# A minibinder for an Rrf2 family transcriptional regulator

Our target is an Rrf2 family transcriptional regulator from Chloroflexota.

Target sequence: MSMLLTKKADYGIRIVLELSKMPSGTLISTKELARRQGIPLPFLSKIVAELASAQILETKRGAKGGVKLSVSPEAISLLDIMEAVDGPVGLSYCAVEPGRCHREPHCSIRCCLMKVQETLRNELQNISIASLVQTESTLQS

Starting minibinder: SPYMSPRAMREVIERLRRILEKMGGEAPEEVRELLRELREIARILEERGEAGAEEAYRRLREARERVYALLKAWRERRERR

Folding the sequences together gives this model.
Amino acid sequence: MSMLLTKKADYGIRIVLELSKMPSGTLISTKELARRQGIPLPFLSKIVAELASAQILETKRGAKGGVKLSVSPEAISLLDIMEAVDGPVGLSYCAVEPGRCHREPHCSIRCCLMKVQETLRNELQNISIASLVQTESTLQS
Amino acid sequence: SPYMSPRAMREVIERLRRILEKMGGEAPEEVRELLRELREIARILEERGEAGAEEAYRRLREARERVYALLKAWRERRERR
């Protein structure tokens, strides 16, 4: 088992999913969100900042401030969150790409790995946060 | 096949535009090119609706990938400064 989400991506997905279950426009403090999710506050603050710079979250300062979604859950995919905190998702190209280590005889291997990478990215892009909320509702009925 | 609605695609376009505007002065040629691409995608959605949705989605996916790569590079430069 070698393909795991990073802690940042896992926590990022969990907080966005929680925000998506709240009424539209709801603000919640980073401290309270960290408490609910069991995430160390300094680590969550870093994740929130990265998601805000990617325009997935908005933050507001002040006594009534907090964190909220910047866009609807339908417009947020798993891939969006993963790439917002970790950068581009993919298989390692350096081992199979044009270093010429696998010269011309390995063209079919490289082609297949690129297809697998594209399939992975497409599947992650197709999983919206809204669909995860819908799945939870279905499981409760 | 893509299952993002045209409305959701427009929200993604606006999100990417806001990201690019935040980076404004540090990579102006690449930012300008991507803003033009986002405008073209929005036009496809407006003029063709569902008939243009697959092409819009494909181009939006490619644009998104480029924007996130720029965002990562932009963050790294700011951390060094």
């Amino acid at each position: 088992m070698s393909m795991l989400l990073t802690k940042k991506a896992d926590y990022g997905i969990r907080i966005v999913l929680e925000l998506s279950k709240m009424p539209s426009g709801t603000l919640i403090s980073t401290k309270e969100l960290a408490r609910r999710q069991g995430i160390p506050l300094p680590f969550l603050s870093k994740i929130v900042a990265e998601l805000a710079s990617a325009q997935i979250l908005e933050t507001k300062r002040g006594a009534k401030g907090g964190v909220k979604l910047s866009v609807s859950p339908e417009a947020i995919s798993l891939l969006d969150i993963m790439e917002a905190v970790d950068g581009p998702v993919g298989l390692s190209y350096c081992a199979v790409e044009p270093g010429r280590c696998h010269r011309e005889p390995h063209c079919s291997i490289r082609c297949c790995l690129m297809k697998v990478q594209e399939t992975l990215r497409n599947e992650l892009q197709n999983i919206s946060i809204a669909s995860l909320v819908q799945t939870e509702s279905t499981l409760q009925s | 096949s893509p299952y993002m609605s045209p409305r959701a695609m427009r929200e993604v376009i606006e999100r990417l535009r806001r990201i690019l505007e935040k980076m404004g002065g540090e990579a102006p040629e690449e930012v300008r090119e991507l803003l033009r691409e986002l405008r073209e995608i929005a036009r496809i959605l407006e003029e063709r609706g569902e008939a243009g949705a697959e092409e819009a989605y494909r181009r939006l996916r490619e644009a998104r990938e480029r924007v996130y790569a720029l965002l990562k590079a932009w963050r790294e430069r700011r951390e060094r400064r």

Every structure and every change in binding here comes from computation, with nothing measured at the bench.

## Helix 3 and the target's P88 loop

We begin with Y68M+A69F, which is predicted to be strongly beneficial. Binder Y68 lies against the target's D80 and E83, whereas the flexible methionine settles against E83 and A84. Next door, A69 has no lasting contact, but a phenylalanine reaches the target's P88. Aromatic rings sit well on proline, so added nonpolar contact is a plausible reason, although we cannot divide the credit between the swaps. This mutant becomes the incumbent, the design we build on and compare against.

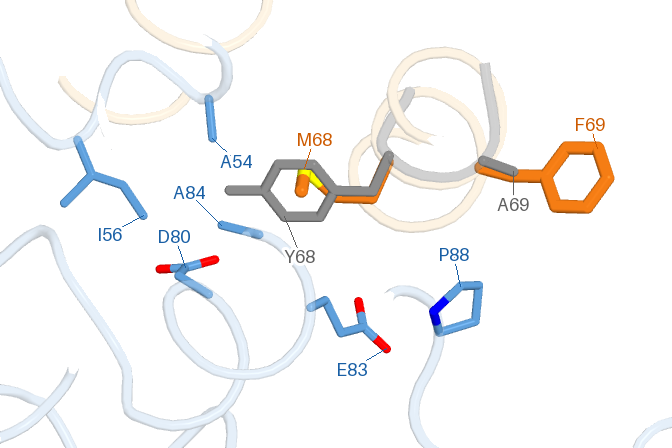
Y68M+A69F near the target's D80, E83, A84 and P88, with old side chains in gray, new ones in orange and target residues in blue. The close-ups each come from a single predicted structure, whose polar contacts are dashed; the text counts only contacts that most of the models share.

Y57P+K72W outperforms the incumbent in silico. The tryptophan keeps the lysine's contacts with the target's G87 and P88 and extends to D86, probably because a broad ring covers this loop well. Proline gives up Y57's hydrogen bond to the target's N126, but binder S1 now bonds to that residue, and binder P2 meets the target's S128. Either change could matter, and we carry both swaps forward.

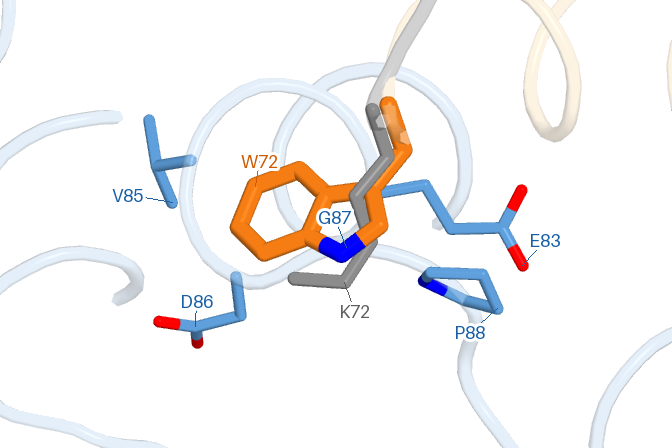
K72W beside the target's D86, G87 and P88.

## Helix 1 and the N-terminus

A8I+I19P is predicted to be severely damaging, with no reliable placement of the binder. In the incumbent, A8 rests against the target's E74 and A75, and I19 against its A54 and Q55. Isoleucine may crowd the first site, while proline, lacking a backbone NH, may disrupt helix 1 at the second. We keep the incumbent.

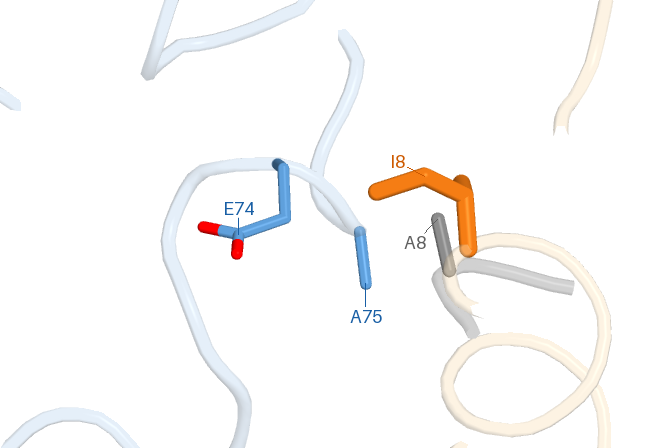
A8I laid onto the earlier design's pose, by the target's E74 and A75.

The mutant S1D+R18Y underperforms badly in silico. Aspartate loses the serine's hydrogen bond to the target's N126. Tyrosine still touches the target's Q55, but does not reproduce the arginine's hydrogen bonds to Q55 and S70. Farther off, binder R64 loses its salt bridge to the target's E83. These polar losses likely add up, and neither swap stays.

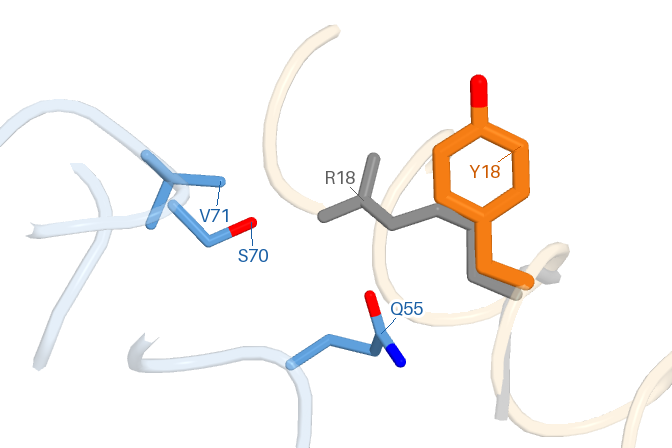
R18Y with the target's Q55, S70 and V71.

With A8N+R15H, the complex is predicted to be greatly destabilized, and no convincing binding mode emerges. Consider what binder R15 does on the target: it bonds to the backbone of A54, lies along Q55 and V71, and forms a salt bridge with D80. Histidine is shorter and mostly uncharged, so it probably cannot do all that. Asparagine also brings a larger, polar group to the close contact at binder position 8. We set this pair aside.

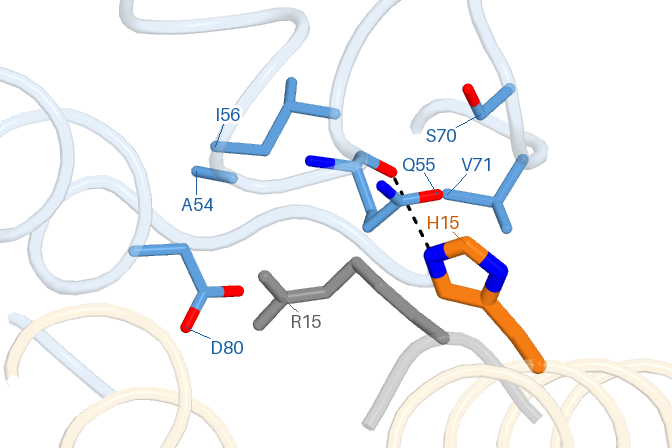
R15H among the target's A54, Q55, V71 and D80.

## Contacts along helices 1 and 3

L71Y+W72Y is predicted to be neutral. Binder Y71 retains the leucine's contact with the target's A54 and adds hydrogen bonding to S53. Binder Y72 still covers the target's G87 and P88, and its hydroxyl can reach the backbone of E83 and A84. Meanwhile, binder M68 comes away from the target's E83. New hydrogen bonds need not bring a net gain, perhaps because they replace bonds to water. The incumbent stands.

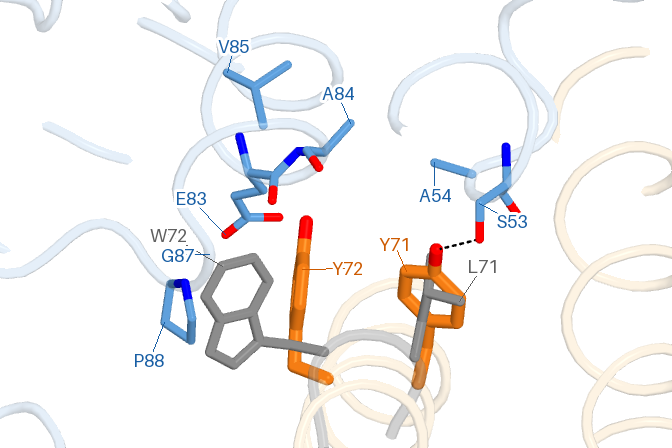
L71Y+W72Y near the target's S53, A54, E83, A84, G87 and P88.

S1H+R18Q is predicted to be highly deleterious, leaving the binder's position uncertain. These swaps replace the serine that bonds to the target's N126 and the arginine that bonds to its Q55 and S70. Both newcomers can form hydrogen bonds, but their shape and reach may not suit those partners. Because positions 1 and 18 again change together, we cannot tell which matters more. Both are left as they were.

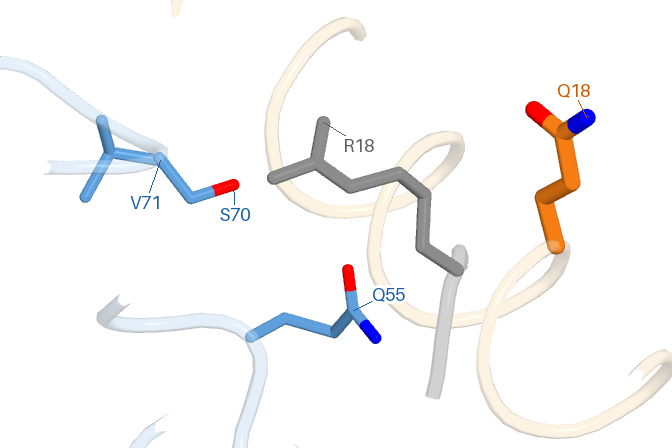
R18Q laid onto the earlier design's pose, beside the target's Q55, S70 and V71.

For L45I+E65D, the prediction is an advantageous change. Binder position 45, in helix 2, has no persistent target contact with either side chain. At 65, the shorter aspartate gives up the glutamate's packing against the target's R121, keeps the salt bridge, and adds a hydrogen bond to Q125. That may outweigh its closeness to the target's like-charged E83, though an indirect effect of I45 remains possible. This mutant is our new incumbent.

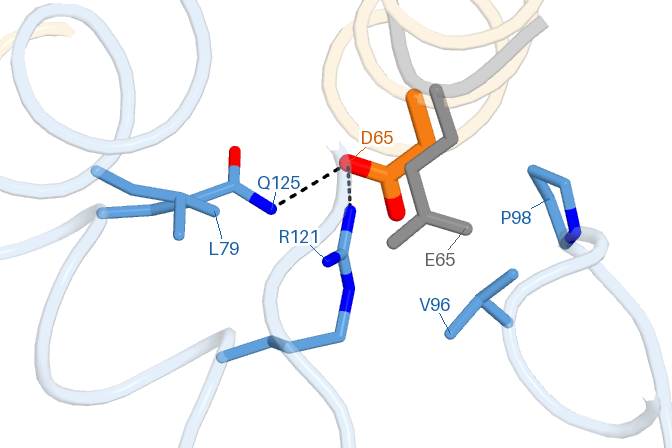
E65D with the target's L79, R121 and Q125.

A8L+R75W is predicted to destabilize the complex severely, and the binder finds no dependable pose. In the incumbent, R75 donates hydrogen bonds to the target's S53 and to the backbone of E50 and A84, an arrangement a rigid indole is unlikely to match. Leucine also adds bulk where binder A8 meets the target's E74. Either could be responsible, and we adopt neither.

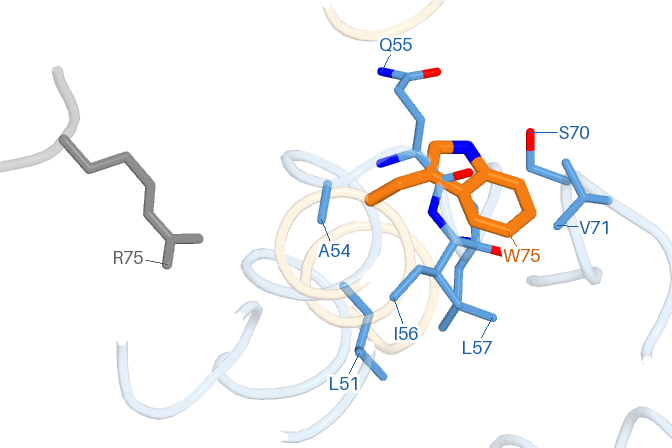
R75W laid onto the earlier design's pose, with the target's L51, A54, Q55 and I56.

Next is A8G+V12A, which is predicted to be deleterious. Binder A8 touches the target's E74 and V12 touches its A75, but the smaller replacements only graze that loop. Thinner packing is a likely cause, and glycine may also weaken the helix. Taken with the larger side chains we saw at position 8, this suggests that alanine is about the size that fits, although that position never changes alone. A8 and V12 remain.

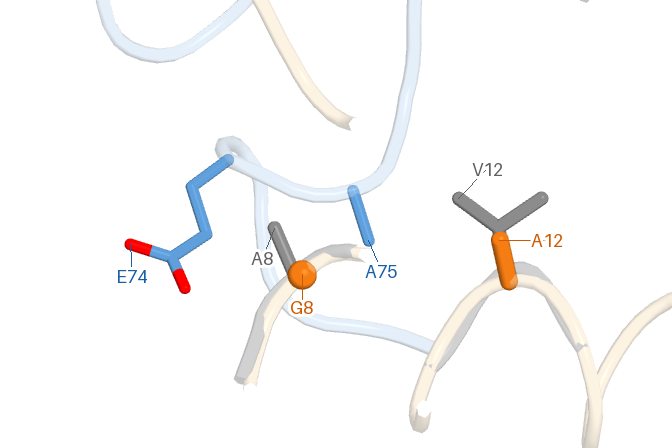
A8G+V12A opposite the target's E74 and A75.

## The middle of helix 3

In silico, E62Y+R66I falls far below the incumbent. Neither original residue makes a steady contact with the target. In the mutant, the binder docks differently, with I66 against the target's L120 and L124 and Y62 just brushing its G90. Exposed hydrophobic groups may invite a competing arrangement, so even positions outside the interface deserve care. We retain the charged pair.

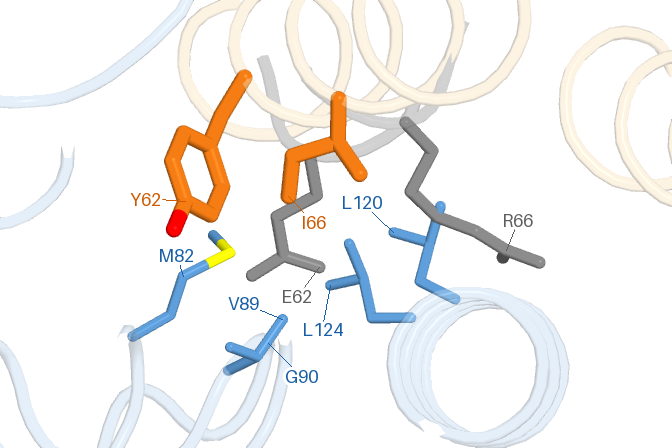
E62Y+R66I, with the old binder laid onto the new pose, near the target's G90, L120 and L124.

R64H+D65Q is predicted to be damaging. Binder R64 forms salt bridges with the target's D80 and E83 and bonds to the backbone of L79, whereas histidine manages only a hydrogen bond to D80. Glutamine at 65 touches the target's R121, but without the salt bridge or the bond to Q125. The loss of charge pairing on both sides probably explains the decline, and the incumbent is unchanged.

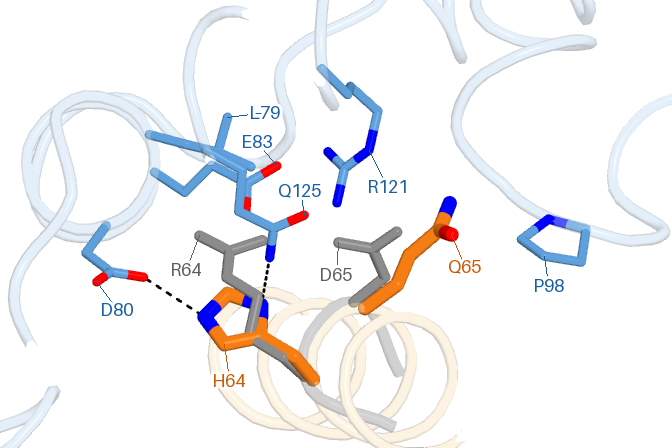
R64H+D65Q among the target's L79, D80, E83, R121 and Q125.

The pair P2Y+R64Y is predicted to be strongly deleterious. Binder Y64 hydrogen-bonds to the target's D80 and E83, but a neutral hydroxyl cannot offset their charge as arginine does. At the N-terminus, Y2 lies on the target's Q125, abandoning the proline's contacts with A75 and S128, and binder S1 lets go of the target's N126. Both regions may contribute, and we discard the mutant.

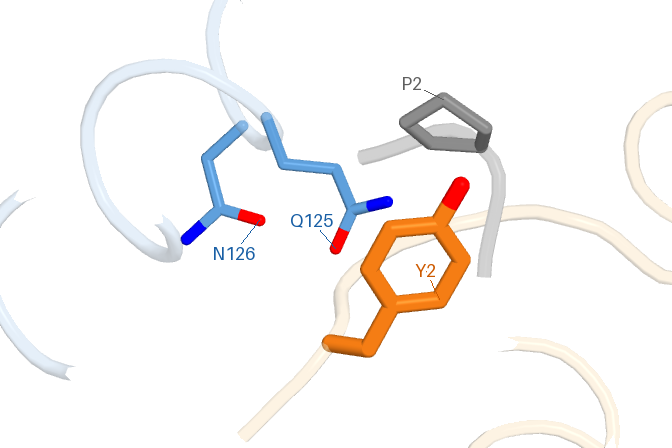
P2Y, with the old binder laid onto the new pose, by the target's Q125 and N126.

## Around the target's D80 and Q55

R15K+R64H underperforms by a wide margin in silico. Lysine preserves the salt bridge to the target's D80 and the contact with Q55, yet loses the arginine's backbone bond to A54 and its contact with V71. Binder H64 again bonds only to the target's D80. The drop exceeds that of the earlier R64H mutant, hinting that charge alone is insufficient at position 15, though the backgrounds also differ at 65. Both arginines stay.

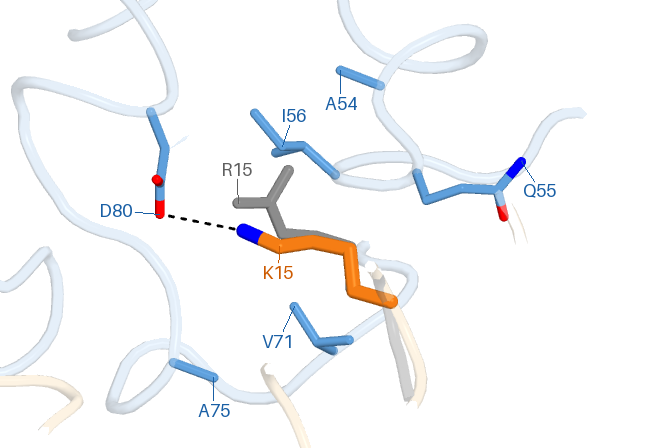
R15K with the target's A54, Q55, V71 and D80.

Now take E11Y+R64A, predicted to be very damaging, with no trustworthy docking arrangement. Binder E11 hydrogen-bonds to both the side chain and backbone of the target's S72, a job that suits a carboxylate better than a bulky phenol. Alanine at 64 removes the charge facing the target's D80 and E83. Either loss could unsettle the interface, so we take neither swap.

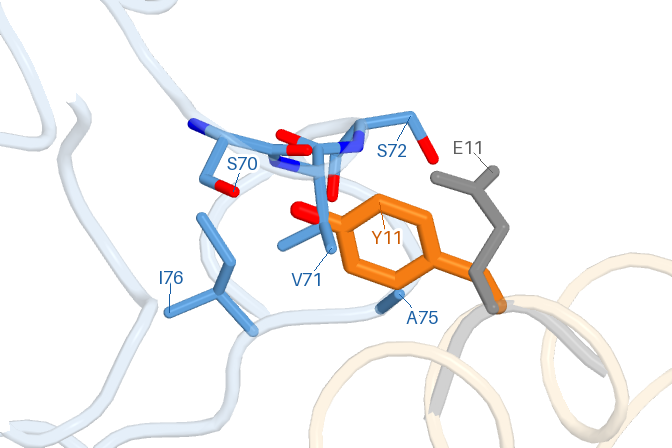
E11Y laid onto the earlier design's pose, near the target's S70, S72 and A75.

I19N+W72N is predicted to destabilize the complex markedly. Binder N19 keeps the isoleucine's contacts with the target's A54 and Q55, and even adds a backbone hydrogen bond to A54. Binder N72 touches the target's P88 but no longer G87, and binder S1 loses the target's N126. Small polar amides probably bury less nonpolar surface than the residues they replace. The incumbent holds.

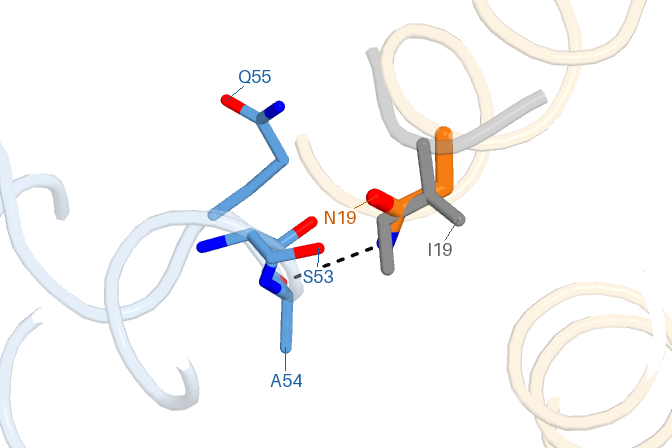
I19N beside the target's S53, A54 and Q55.

## What the target wants

The best design carries L45I+Y57P+E65D+Y68M+A69F+K72W. It has a confidently modelled interface and far outperforms the starting design in silico.

Final sequence: SPYMSPRAMREVIERLRRILEKMGGEAPEEVRELLRELREIARIIEERGEAGAEEAPRRLREARDRVMFLLWAWRERRERR

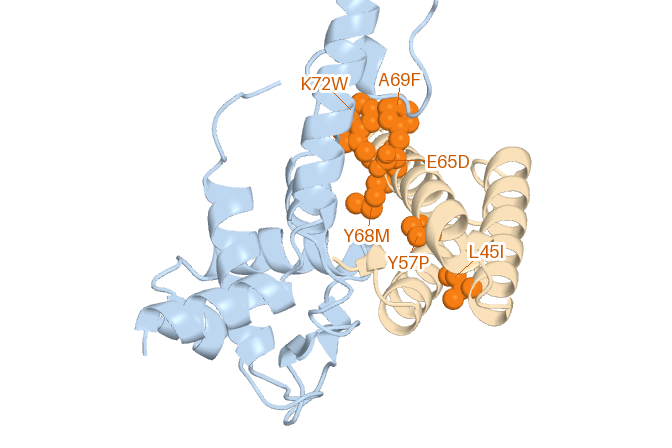
The whole final complex, with the target in pale blue, the binder in pale orange and side chains that differ from the start as orange spheres.

Since the swaps come in pairs, preferences at single positions are inferences. The predictions favor arginines at binder positions 15 and 64, facing the target's acidic D80 and E83, with an aspartate at 65 toward its R121 and Q125. They also favor keeping the binder's hydrogen-bonding residues: S1 for the target's N126, E11 for its S72, R18 for its Q55 and S70, and R75 for its S53 and nearby backbone.

For packing, they favor methionine at binder position 68 against the target's E83 and A84, and aromatic rings at 69 and 72 over its P88 loop. Tyrosines at 71 and 72 are tolerated together. Binder P2, A8 and V12 suit the target's surface around E74 and A75, and a nonpolar I19 suits its A54 and Q55.

The predictions argue against replacing the interface arginines, resizing position 8, putting proline at 19 or small polar residues at 19 and 72, and making the binder's exposed positions 62 and 66 hydrophobic.